Interviewer: The target is the FlgN protein from Negativicutes: MKAPKELWQDYYFLTQEMSKFLIRNDIDLFFELMNQREKIQAELDNCEDAYKRTAEGRSLLESIRLTNQGISHRLQFLLNTAKQQETVSNAYDGYGERPVGNRLDQKS

The starting antibody Fv, numbered sequentially along each chain, is: VH: QITLKESGPTLVKPTQTLTLTCTVSGFSLTSSRVNWIRQPPGKALEWLGVIRPKGNKSYNAAFMSRLTITKDNSKNQVVLTMNNMDPVDTATYYCARTLQGWLQYPFDYWGQGTLVTVSS VL: DIQMTQSPSSLSASVGDRVTITCKASQDILDFLAWYQQKPGKAPKLLIYDATYRYTGVPDRFSGSGYGTDFTFTISSLQPEDIATYFCQQYFITPYTFGQGTKLEIK

Designer: All structures here are modeled, so every effect on binding is a prediction rather than a measurement.

Interviewer: What's the effect of heavy R52I + light D31E on binding?

Designer: Negative, as predicted, so the start remains the incumbent. Heavy R52 rests against target A42 and forms a salt bridge with target D45, while light D31 pairs with target R65. Isoleucine removes one charge and glutamate moves the other outward. Either could matter, but the variant has no reliable pose to inspect.

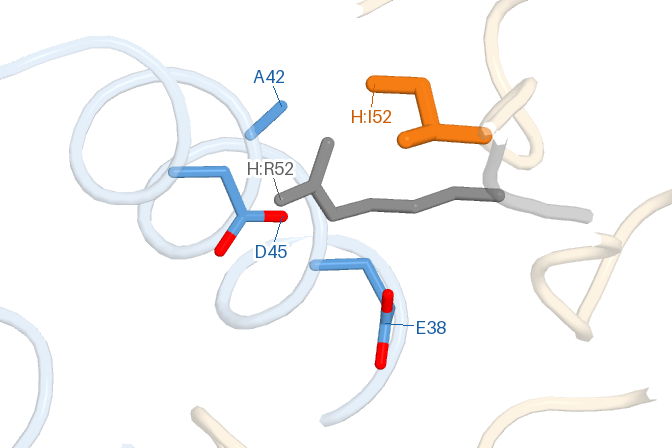
Heavy R52I near target E38, A42 and D45, with the old side chain gray, the new one orange and target residues blue. Only one of the repeated predictions is pictured each time, with dashes for its possible hydrogen bonds; the description keeps to bonds found in a majority of the models.

Interviewer: Does heavy G101Y + light F32E improve binding, or is it a liability?

Designer: It's a predicted liability. Heavy G101 has no steady contact, and light F32 lies against target R65. The variant can't be placed confidently, so I can only infer that tyrosine crowds the loop or that glutamate replaces the ring's packing poorly.

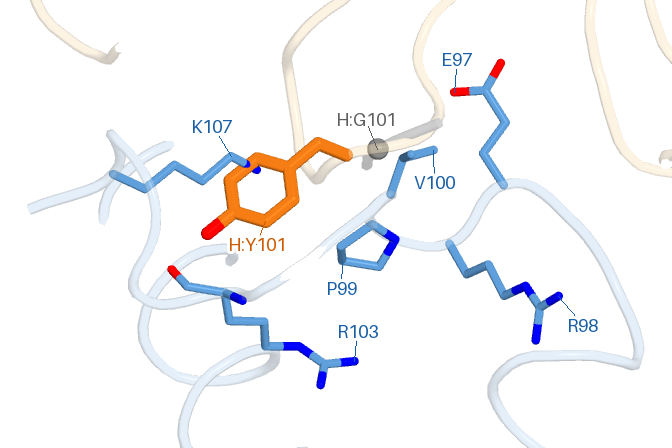
Heavy G101Y, laid onto the earlier design's pose, with target E97, R98, P99, V100, R103 and K107.

Interviewer: Does the antibody bind better with heavy Q100L + Q104P?

Designer: No, it's predicted to bind worse. In the incumbent, heavy Q100 grazes target P99 and heavy Q104 hydrogen-bonds to target K52. Proline can't make that side-chain bond and may distort CDR-H3, though the new pose is too uncertain to tell.

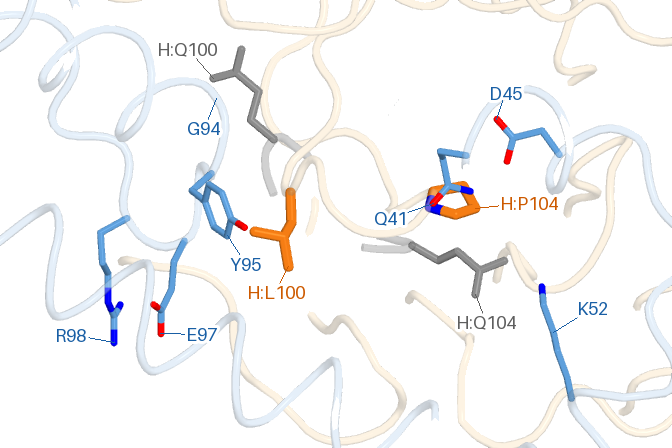
Heavy Q100L + Q104P with target Q41, D45, K52, G94, Y95, E97 and R98.

Interviewer: Is binding enhanced by heavy Q100G + light F32Q?

Designer: No, it's computed to be essentially unaltered, and the incumbent stays. Light Q32 only brushes target R65, where phenylalanine packs, and heavy position 100 remains marginal. As the pose shifts, heavy R52 gains a salt bridge to target E38 and heavy W102 meets target Y95, which may compensate.

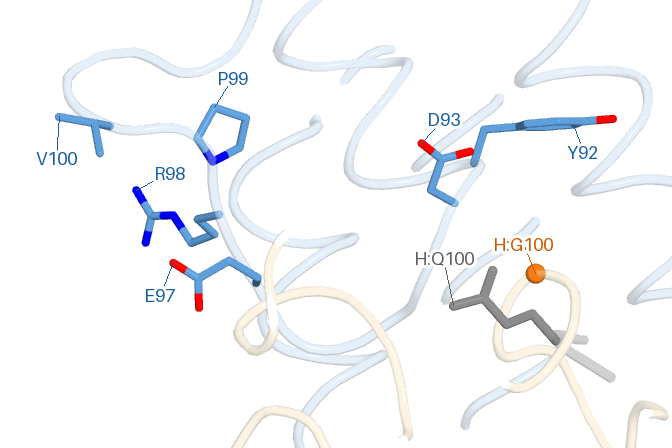
Heavy Q100G with target Y92, D93, E97, R98, P99 and V100.

Interviewer: Should heavy Q104T + light F32L go into affinity maturation?

Designer: Yes; the pair boosts predicted binding greatly and gives a new incumbent. Heavy T104 gives up the bond to target K52, while light L32 still lies against target R65. The pose shifts: heavy L103 gains packing with target Q41 and a backbone hydrogen bond to R65, and light L30 reaches target L61, though heavy W102 loses its backbone bond to target Y11. Smaller side chains may let the neighbors settle in, but neither change can take sole credit.

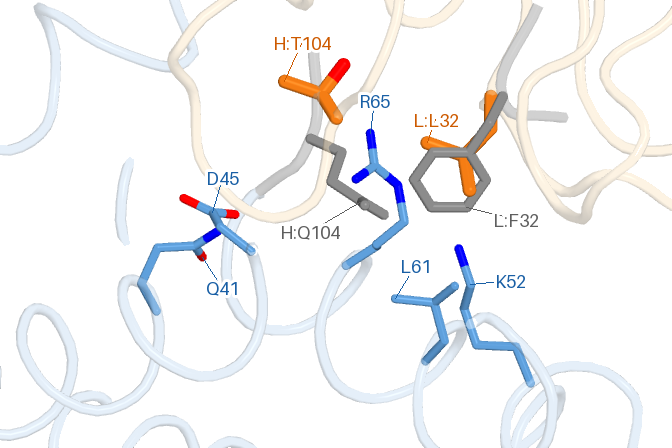
Heavy Q104T + light F32L with target Q41, D45, K52, L61 and R65.

Interviewer: Say whether heavy L103W + light D28Q raises binding.

Designer: It doesn't; it lowers predicted binding sharply. Heavy L103 nestles against target W8, Y11 and Q41, whereas tryptophan lies against L61, I64 and R65, perhaps because it is too bulky for the original spot. The pose moves, and light T94 loses its hydrogen bonds to target D49. Light position 28 only skims target R58 either way.

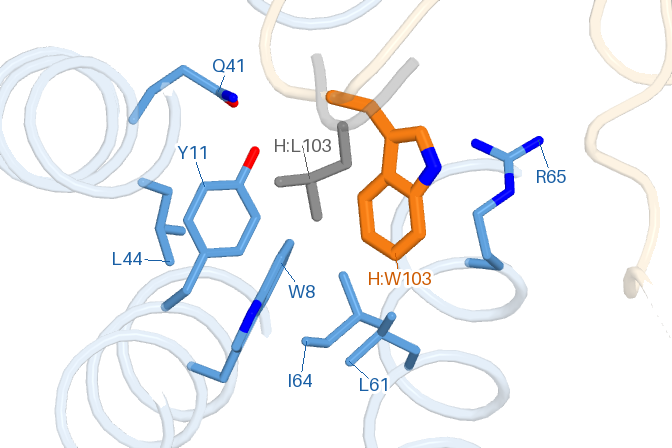
Heavy L103W with target W8, Y11, Q41, L44, L61, I64 and R65.

Interviewer: What's the effect of light L32I + Y49F?

Designer: Neutral in the prediction, so neither is kept. Light I32 contacts target R65 as leucine does, and the ring at light 49 trades target G101 for P99. Heavy L103 loses its backbone bond to target R65, but these conservative changes seem to preserve enough packing.

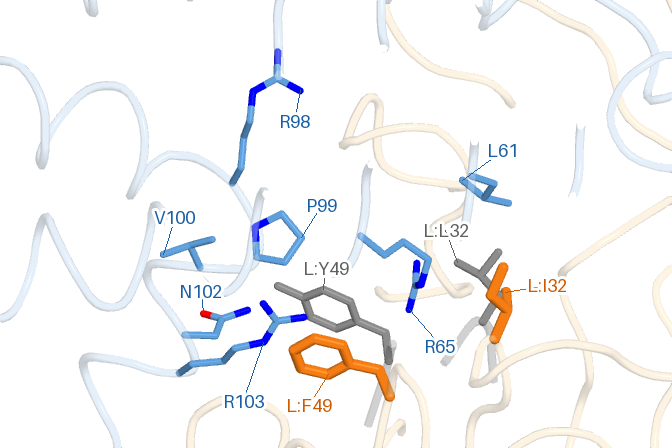
Light Y49F + L32I with target L61, R65, R98, P99, V100, N102 and R103.

Interviewer: Is light Y49N + R54F an improvement or a liability?

Designer: A large predicted liability. Light Y49 leans on target G101, while asparagine finds no steady partner, and light 54 has none before or after. In the shifted pose, heavy R52 gains a salt bridge to target D45, but heavy L103 loses its bond to target R65 and light I93 leaves target R53. The ring at light 49 may help seat the antibody.

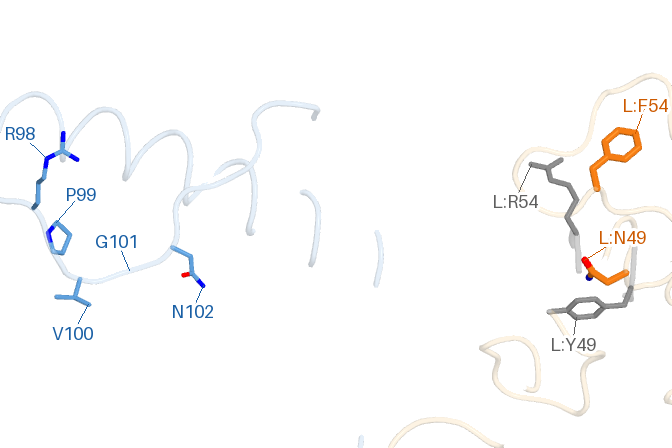
Light Y49N + R54F with target R98, P99, V100, G101 and N102.

Interviewer: Does it bind better with heavy K57A + L103G?

Designer: No, far worse, as modeled. Heavy 57 makes no steady contact in either form. Glycine at heavy 103 offers a backbone bond to target Q41 but no side chain to set against W8 and Y11. That is the likelier cost, and new contacts from heavy R52 and S58 to target E48 apparently don't cover it.

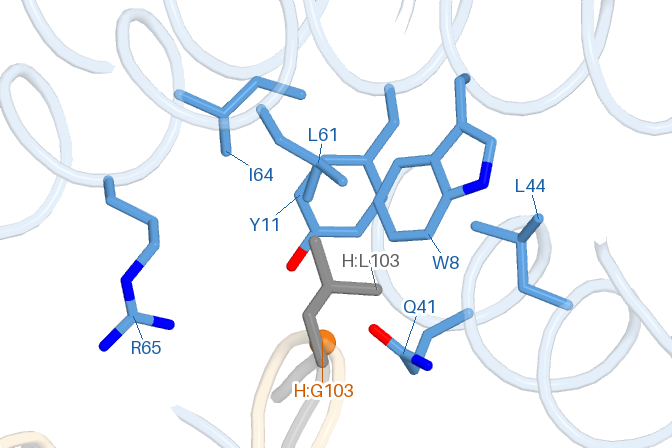
Heavy L103G with target W8, Y11, Q41, L44, L61, I64 and R65.

Interviewer: Is binding enhanced by light L30I + I93V?

Designer: Yes, predicted binding is enhanced, and this becomes the incumbent. Light I30 keeps target L61 and E62 and adds R58. Light V93 keeps target K52 and R53 and adds D49. Both may fit more closely, since even charged residues offer carbon stretches for a nonpolar side chain to lie against.

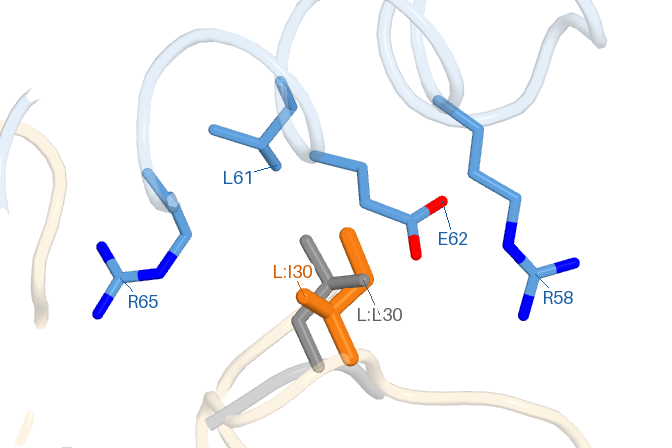
Light L30I with target R58, L61, E62 and R65.

Interviewer: Should heavy K54S + L103R be carried forward?

Designer: No; it's expected to undermine binding badly. In the incumbent, heavy K54 contacts target N46, and heavy L103 sits against target W8, Y11 and Q41. No dependable pose emerges for the variant, but burying a long, charged arginine in leucine's place is plausibly costly.

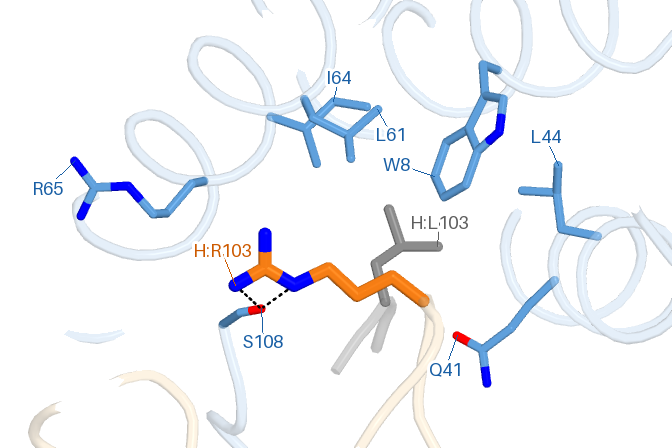
Heavy L103R with target W8, Q41, L44, L61, I64, R65 and S108.

Interviewer: Say whether heavy N56A + T104M raises binding.

Designer: It doesn't; computed binding falls steeply. Heavy 56 hardly reaches target N46 either way. Heavy M104 contacts target K52 and L61, where threonine has no steady partner, but the pose shifts: heavy W102 loses target M34 and E38, and heavy L103 loses its packing with target Q41. The added bulk may displace more useful contacts.

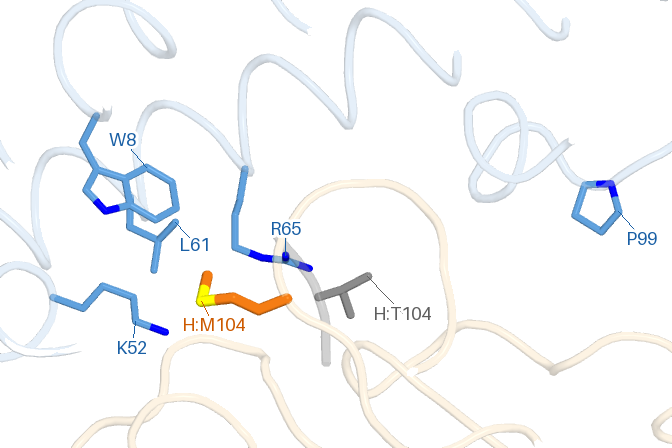
Heavy T104M with target W8, K52, L61, R65 and P99.

Interviewer: What's the effect of heavy K57R + light I30V?

Designer: Strongly negative, by prediction. Heavy K57 has no steady contact, while light I30 touches target R58, L61 and E62. Valine may be too short to span them, but without a trustworthy pose, the contacts don't explain so large a drop.

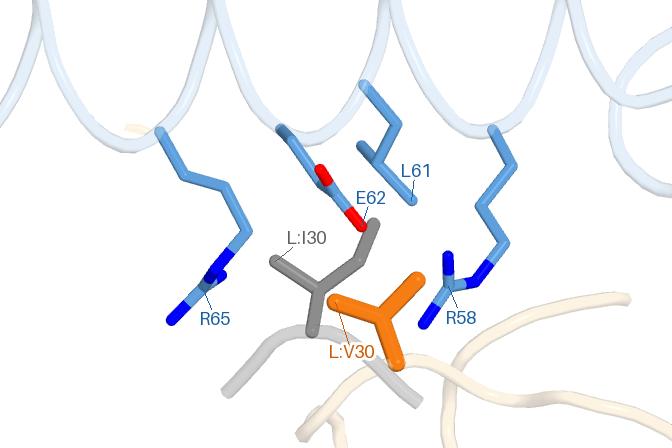
Light I30V with target R58, L61, E62 and R65.

Interviewer: Does light L32F + V93L improve binding, or is it a liability?

Designer: It improves predicted binding and becomes the incumbent. The restored light F32 covers target L61 as well as R65, and light L93 keeps target D49, K52 and R53. Light Y53 gains target Q106, although heavy W102, heavy L103 and light Y67 each lose a contact. The larger side chains may fill this surface better, but the round doesn't separate their effects.

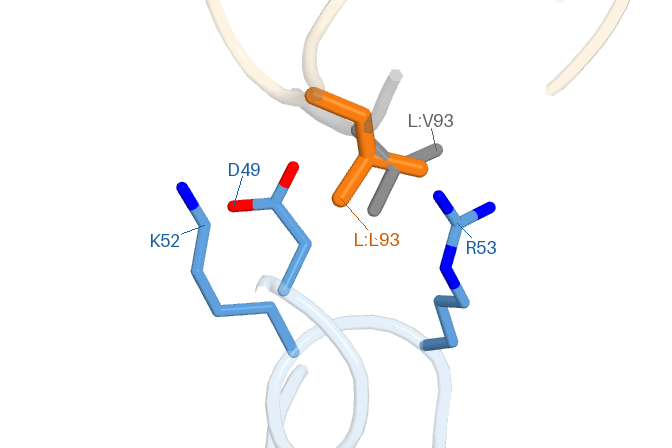
Light V93L with target D49, K52 and R53.

Interviewer: Does the antibody bind better with heavy N56R + L103V?

Designer: No, it's modeled to bind far worse. Heavy N56 hydrogen-bonds to target D45 and N46; arginine stays on N46 and adds a salt bridge to E48. Heavy V103 touches target W8 and Q41 but loses Y11 and the bond to R65. The pose moves, and heavy W102 slips off target M18 and I71. Valine's shorter reach may be responsible, though arginine could also pull the antibody aside.

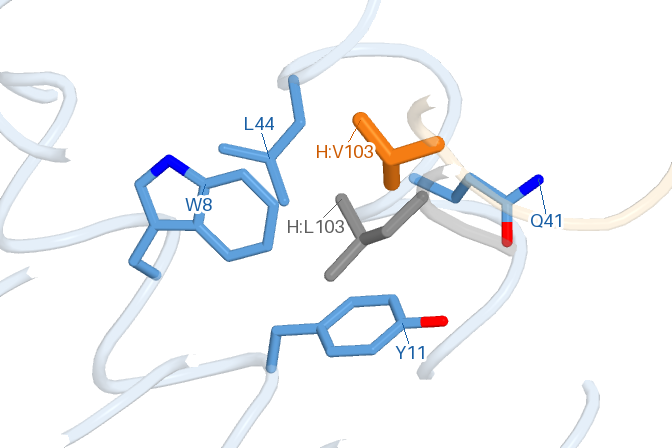
Heavy L103V, with the old binder laid onto the new pose, beside target W8, Y11, Q41 and L44.

Interviewer: Is binding enhanced by light F32K + Y53N?

Designer: No, it's predicted to be greatly diminished. Light F32 lies against target L61 and R65, and light Y53 against target Q106 and K107; neither replacement holds a contact. The pose shifts, and heavy R33 loses its salt bridge to target D45. Two rings are gone, and lysine may also be repelled by target R65.

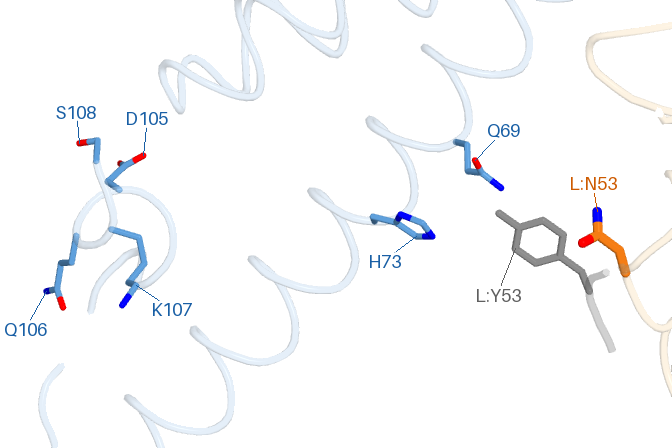
Light Y53N with target Q69, H73, D105, Q106, K107 and S108.

Interviewer: Should heavy W102V + light D28P go into affinity maturation?

Designer: Optional; predicted binding seems unaffected, so the incumbent stays. Heavy W102 spreads over target M18, M34, R37, N68, I71 and R103, while valine meets only Y11. Light P28 loses aspartate's salt bridge to target R58. The shifted pose rearranges heavy-chain contacts around target D45 and N46, but that doesn't clearly explain why such losses are tolerated.

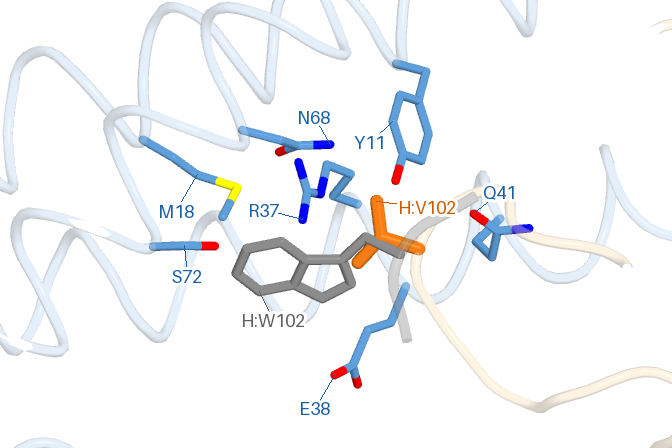
Heavy W102V with target Y11, M18, R37, E38, Q41, N68 and S72.

Interviewer: Which design comes out best overall?

Designer: The one carrying heavy Q104T + light L30I + light I93L, with light F32 back as it starts. Its predicted binding is far better than the starting design's, and its interface is modeled with confidence.

Its sequence is: VH: QITLKESGPTLVKPTQTLTLTCTVSGFSLTSSRVNWIRQPPGKALEWLGVIRPKGNKSYNAAFMSRLTITKDNSKNQVVLTMNNMDPVDTATYYCARTLQGWLTYPFDYWGQGTLVTVSS VL: DIQMTQSPSSLSASVGDRVTITCKASQDIIDFLAWYQQKPGKAPKLLIYDATYRYTGVPDRFSGSGYGTDFTFTISSLQPEDIATYFCQQYFLTPYTFGQGTKLEIK

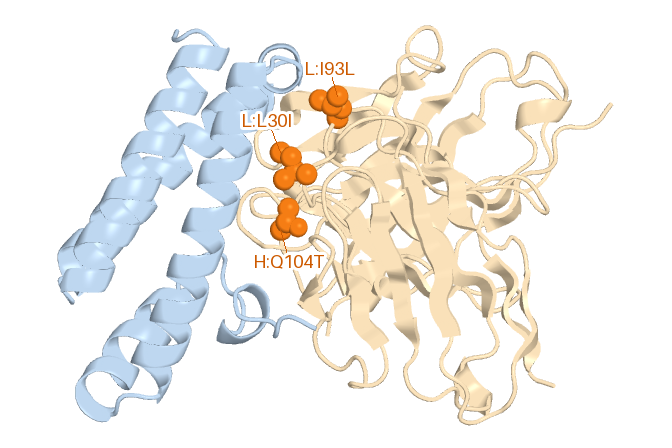
The whole final complex, with the target pale blue, the binder pale orange and side chains that differ from the start as orange spheres.

Interviewer: So what does this target want from a binder?

Designer: Every round pairs two changes, so preferences at single positions are inferences. The predictions most consistently favor leucine at heavy 103, against target W8 and Y11: variants with tryptophan, glycine, arginine or valine all fare far worse. Beside it, at heavy 104, they favor a small threonine, even without a steady contact of its own.

On the light chain, they favor nonpolar packing along the target's helices: isoleucine at 30 against target R58, L61 and E62, and leucine at 93 against target D49, K52 and R53. Light 32 suits phenylalanine and tolerates other uncharged residues beside target R65. Aromatic rings are favored at light 49 and 53, facing the target's C-terminal tail.

Around that packing, the best model pairs heavy R33 with target D45, and light D31 and D50 with target R65, while heavy N56 and light T94 hydrogen-bond to target N46 and D49, respectively. The predictions argue against a charge at light 32, shortening light 30, proline or methionine at heavy 104, and disturbing heavy R52 and light D31 together. They also caution against judging by contact alone: the heavy M104 variant adds packing at that position and fares far worse, while the heavy V102 variant gives up a broad patch and holds level.